User: What surface does this minibinder cover on the penicillinase repressor from Lachnospiraceae?

Target: MKELHELTKSELEIMKILWQADHDLLLSEILPLIEQKFNKSWKRQTVSTFLSHLIEKGVATSYRKGRYFYYRAIVTEDSYKLNEINNTVNFWCNGSVKNLISALCDQEKLSISQTEKIERILDELDN

Starting binder: SIERALELWSELLKFLGEIPAGPFAHIVANGAEEGYTPAEIERARELKERAEDTAERYEILLQ

Computed backbone of the complex, before any changes:
Amino acid sequence: MKELHELTKSELEIMKILWQADHDLLLSEILPLIEQKFNKSWKRQTVSTFLSHLIEKGVATSYRKGRYFYYRAIVTEDSYKLNEINNTVNFWCNGSVKNLISALCDQEKLSISQTEKIERILDELDN
Amino acid sequence: SIERALELWSELLKFLGEIPAGPFAHIVANGAEEGYTPAEIERARELKERAEDTAERYEILLQ
């Protein structure tokens, strides 16, 4: 399907709130939830700006119901997670980046225990 | 599982970007004296920052 835009840390924090909610949220509901989960005391305009960016990036939407605007995610959390994993694999496991990591390992910049840890993780990821 | 893959990638990326004498951090700090080009040093800086950023985002996704 479509590749998703990369989100900043702050944008992901807002998306976690939207994904974990059991209903579409008002901006006034998002503010205290962000503070509770991530200890961020962002002002209303700051969160509104982040939501605007999320809508532009195609991961959230808003709508009016009565005199209030509601927000919700339009991509599932699992689909976003899979997209992130695919992007990470494509970047780190292919091309010149993989060759750079191999060259650093060959130059013995990593200890034996560090190399074994990397190999163990890579083996588990392949399964 | 998706969550297990995120955990493993986060662990690997943290390891790549923040280990003492880690490959990217070492090149950023010492690369000129060790014969790395300015382009190689900048690429190492980019890789370090990207690994750190991705690991941080994965930690948010895991919460």

Advisor: Its two helices cover a mostly helical surface, running from the target's Lys9 and Leu12, across Ile85 and Trp92, to Ile121 and Leu125. All structures and outcomes here are computed predictions, untested by experiment.

User: The first trial gives the binder phenylalanine in place of Leu6, glutamine in place of Trp9 and histidine in place of Leu61. What happens?

Advisor: It ranks far worse than the start, with no reliable placement. Originally, Leu6 meets the target's Ile85, Trp9 its Val89 and Trp92, and Leu61 its Trp19 and Tyr80. Polar replacements probably suit these greasy patches poorly, but no mutation is isolated.

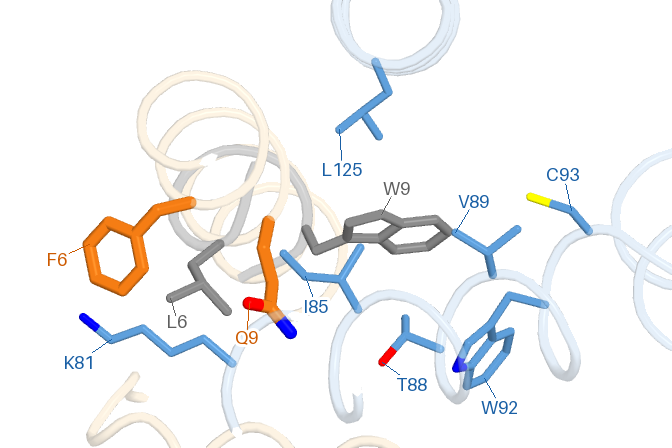
Glutamine in place of Trp9 and phenylalanine in place of Leu6, overlaid on the earlier pose near target Ile85 and Trp92, with old side chains gray, new ones orange and target residues blue. Here and below, any dashes link polar atoms that lie close in one sampled model; the text follows the consensus of the predictions, so the two can differ.

User: What about isoleucine in place of Pro23?

Advisor: That ranks worse. Proline rests against the target's Leu104 and Leu110, whereas isoleucine meets its Lys109, perhaps a poorer hydrophobic partner.

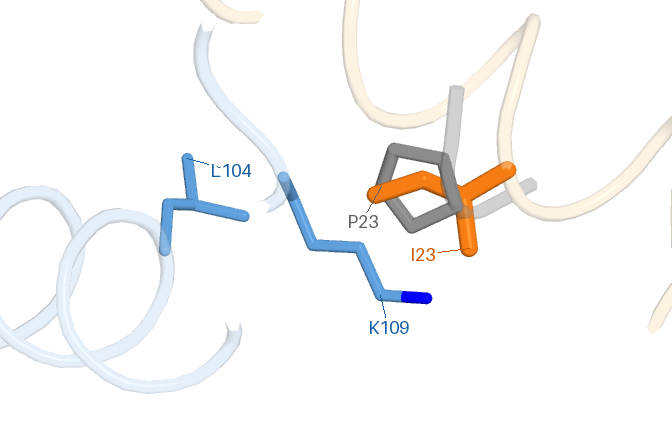
Isoleucine in place of Pro23, near target Leu104 and Lys109.

User: And glutamate in place of His26, serine in place of Glu56 and glutamate in place of Arg57?

Advisor: The design ranks far worse, and its pose is uncertain. His26 has no steady partner, but Glu56 forms a salt bridge with target Lys9, and Arg57 with target Glu6 and Glu84. Removing these pairings and putting an acid beside acids plausibly hurts.

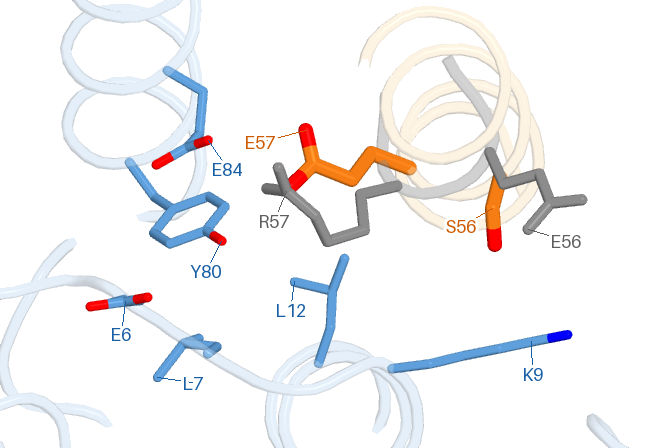
Glutamate in place of Arg57 and serine in place of Glu56, near target Glu6, Lys9 and Glu84.

User: Glutamate in place of Leu61, by itself?

Advisor: This alone ranks far worse, leaving no dependable pose. Leucine nestles among the target's Trp19, Tyr80, Lys81 and Glu84, a site that apparently disfavors burying a negative charge.

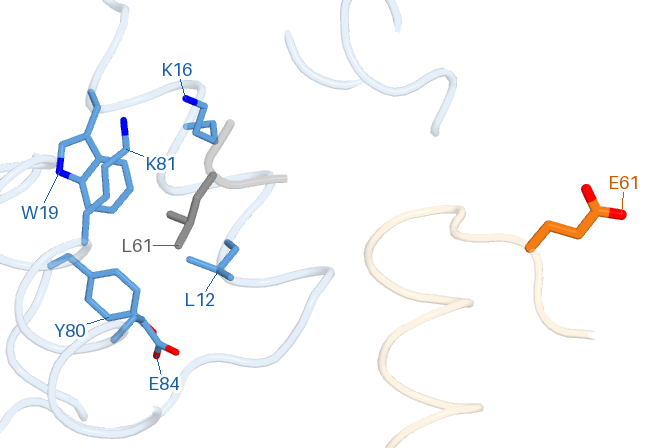
Glutamate in place of Leu61, overlaid on the earlier pose near target Trp19 and Tyr80.

User: How about phenylalanine in place of Leu13, arginine in place of Tyr58 and lysine in place of Ile60?

Advisor: Together they rank far worse, without a convincing placement. Leu13 originally touches target Trp92, Tyr58 hydrogen-bonds to target Thr88, and Ile60 lies against target Lys9, Leu12 and Phe38. The added positive charges may disrupt that fit, though blame cannot be divided.

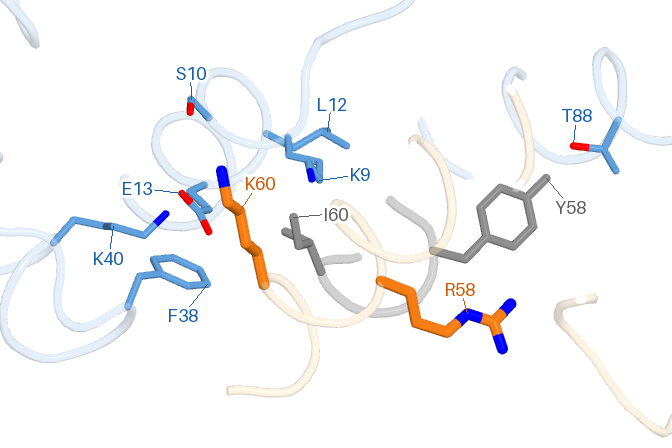
Lysine in place of Ile60 and arginine in place of Tyr58, overlaid on the earlier pose near target Phe38 and Thr88.

User: Tryptophan in place of Leu13?

Advisor: It ranks worse. Leucine touches target Trp92, while tryptophan finds no lasting partner. The binder's Trp9 and Leu16 also lose Trp92, suggesting that the larger ring disturbs nearby packing.

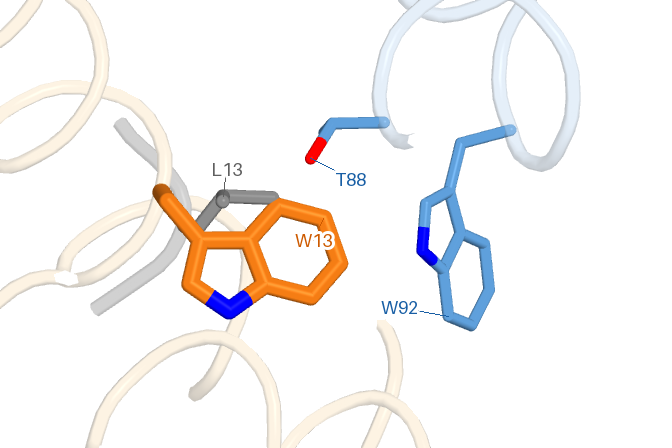
Tryptophan in place of Leu13, near target Thr88 and Trp92.

User: What follows from leucine in place of Ile2, alanine in place of Arg50 and phenylalanine in place of Leu61?

Advisor: A far worse ranking, and an unresolved pose. In the starting design, Ile2 touches target Leu82 and Arg50 touches target Phe91. Phenylalanine may be too bulky for Leu61's niche beside target Trp19, but the other mutations could contribute.

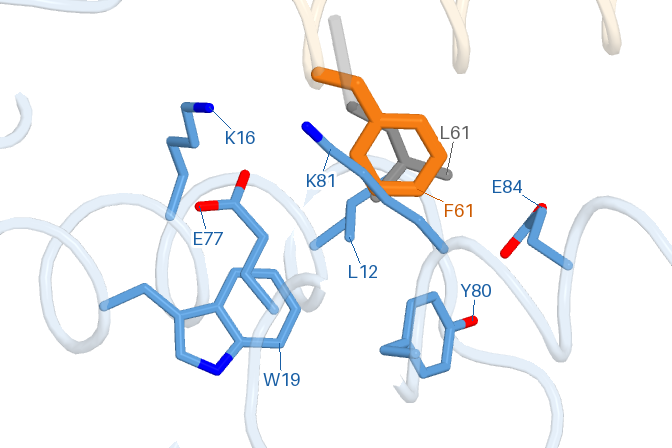
Phenylalanine in place of Leu61, near target Trp19 and Tyr80.

User: And leucine in place of Pro20?

Advisor: This ranks far better and becomes the best design so far. Proline makes no consistent contact, whereas leucine reaches target Trp92. Covering that ring probably helps, as may removing a proline from a helix. The binder's Leu6 and Trp9 gain contacts too, but they did so with isoleucine at 23, which ranks worse.

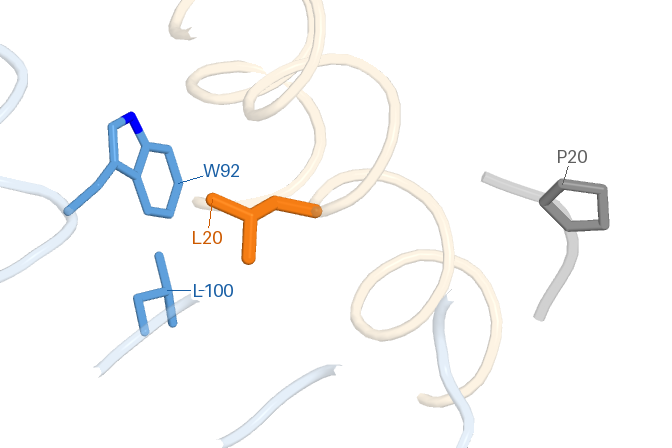
Leucine in place of Pro20, near target Trp92 and Leu100.

User: Keeping Leu20, what does isoleucine in place of Ala51 do?

Advisor: It ranks far worse than the best design so far. Both residues touch target Trp92, while the binder's distant Leu6 loses target Asp78 and Leu82. A branched side chain may crowd this spot and nudge the binder.

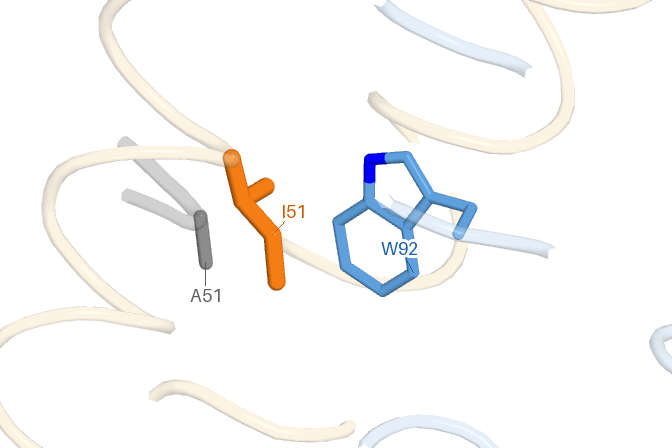
Isoleucine in place of Ala51, beside target Trp92.

User: Tyrosine in place of Phe15, isoleucine in place of Pro23 and alanine in place of Arg50?

Advisor: The trio ranks better and joins Leu20 in the best design so far. Tyrosine keeps phenylalanine's contacts with target Gln114, Lys117 and Ile118. Isoleucine reaches target Lys109, where proline by now lacks a steady partner. Alanine keeps target Trp92 but gives up Phe91. No single mutation earns the credit.

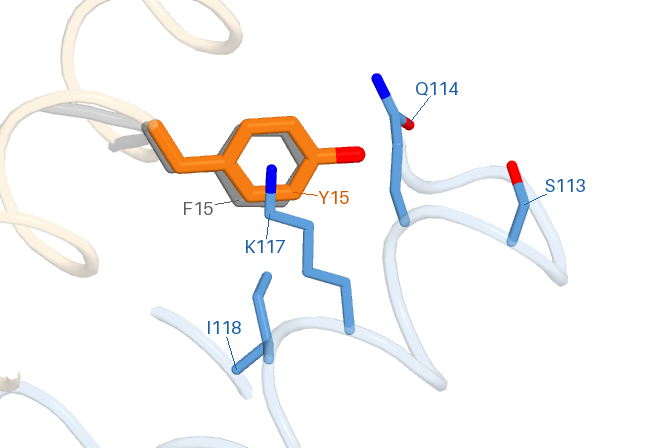
Tyrosine in place of Phe15, near target Gln114, Lys117 and Ile118.

User: From there, alanine in place of Tyr15, threonine in place of Glu18 and tyrosine in place of Phe24?

Advisor: That trial ranks far worse, and the binder shifts. Alanine abandons tyrosine's partners and only grazes target Ile121, position 24 loses target Trp92, and position 18 has no stable contact either way. Lost aromatic packing is a likely cause.

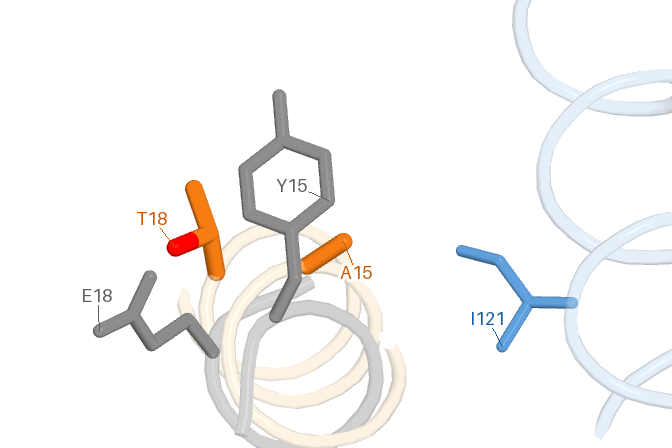
Alanine in place of Tyr15 and threonine in place of Glu18, with target Ile121.

User: What about lysine in place of Glu11, tyrosine in place of Leu13 and tyrosine in place of Phe24?

Advisor: The result ranks worse. Position 11 still skims target Ile121, and position 24 keeps target Trp92. Tyr13 retains leucine's current partners, target Ile85, Thr88 and Val89, and adds Val97, but the binder's Leu16 loses target Leu100. That loss might matter, though the contacts do not settle it.

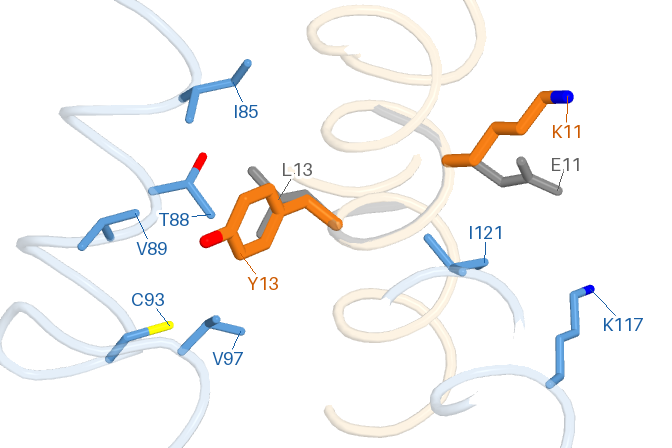
Tyrosine in place of Leu13 and lysine in place of Glu11, near target Val89, Val97 and Ile121.

User: Lysine in place of Arg4?

Advisor: The ranking is about the same, so Arg4 stays. Its salt bridge to target Glu124 disappears with lysine, suggesting that the pairing contributes little.

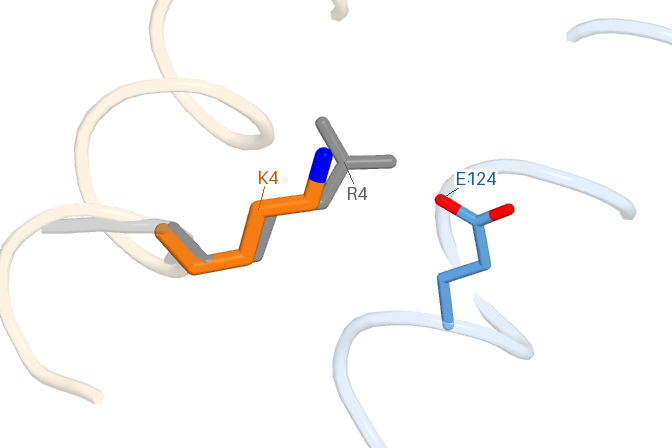
Lysine in place of Arg4, near target Glu124.

User: And arginine in place of Glu7, proline in place of Ala32 and proline in place of Ala50?

Advisor: They rank roughly level and are not kept. Positions 7 and 32 remain without regular partners, and Pro50 touches target Trp92 as alanine does. New hydrogen bonds elsewhere, to target Glu124 and Lys109, bring no evident gain.

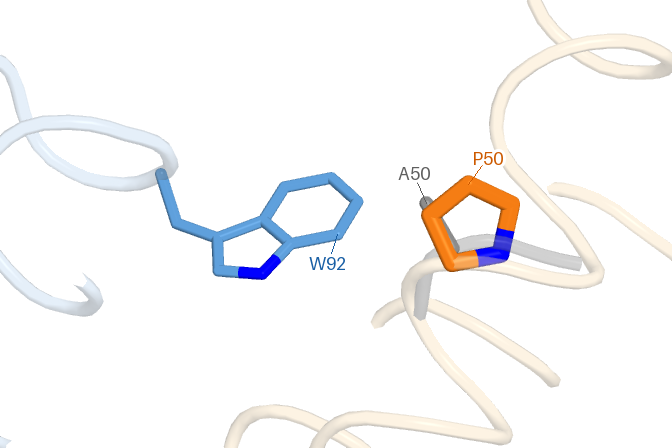
Proline in place of Ala50, beside target Trp92.

User: Alanine in place of Leu16?

Advisor: This mutation ranks far worse. Leucine presses against target Leu100, while alanine merely brushes target Leu104, and the binder's Leu8 and Leu13 also lose packing. The shorter side chain probably leaves a hydrophobic gap.

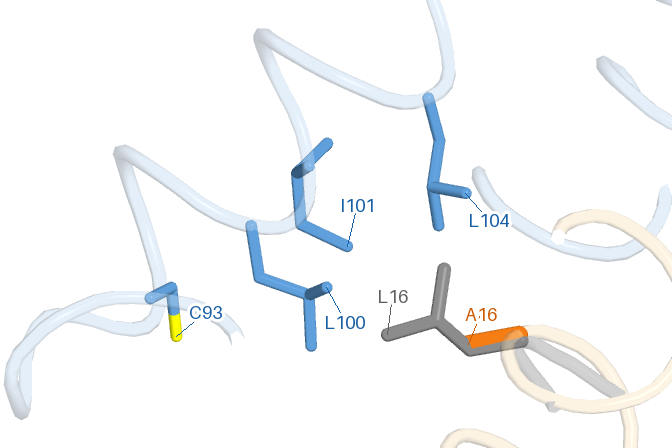
Alanine in place of Leu16, near target Leu100 and Leu104.

User: Arginine in place of Glu11?

Advisor: The ranking hardly moves, and Glu11 remains. Either residue only skims target Ile121, so charge here seems unimportant.

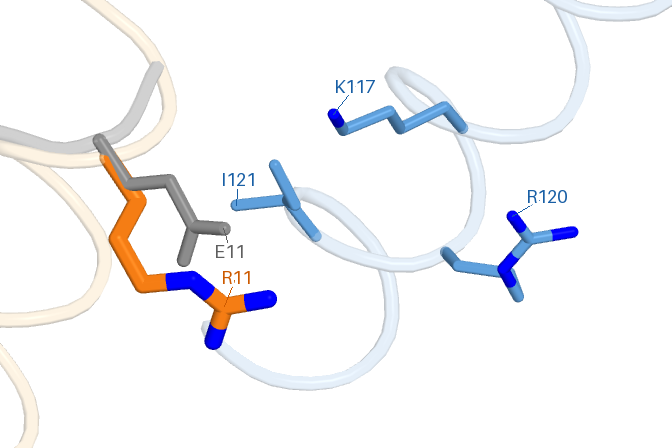
Arginine in place of Glu11, near target Lys117, Arg120 and Ile121.

User: Which design is best overall?

Advisor: The one carrying Tyr15, Leu20, Ile23 and Ala50, which ranks far better than the start and has a confidently predicted interface.

Its sequence: SIERALELWSELLKYLGEILAGIFAHIVANGAEEGYTPAEIERARELKEAAEDTAERYEILLQ

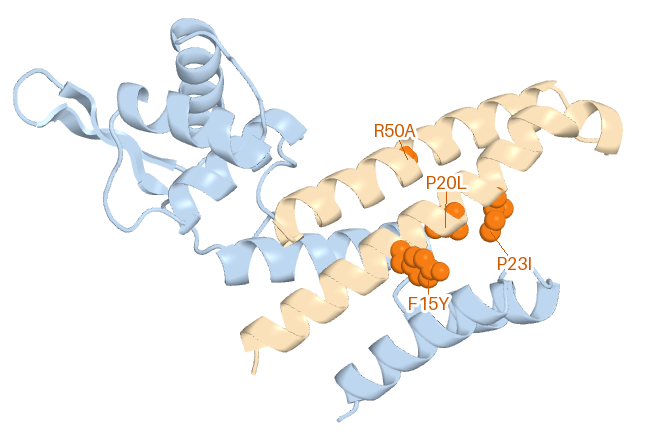
The whole final complex, with the target pale blue, the binder pale orange and side chains that differ from the start as orange spheres.

User: What does this target want from a binder?

Advisor: The predictions favor well-fitted hydrophobic side chains. Single mutations make the clearest case: leucine at binder position 20 and a small alanine at 51 against target Trp92, leucine at 16 against target Leu100, and leucine at 61 beside target Tyr80.

Combined mutations suggest, less firmly, keeping the binder's aromatic Trp9, Tyr15, Phe24 and Tyr58, its aliphatic Ile60, and its charged Glu56 and Arg57. Binder positions 4 and 11 appear tolerant. The changes to avoid are a negative charge at 61, a shortened side chain at 16, branching at 51 and probably aromatic rings at 13.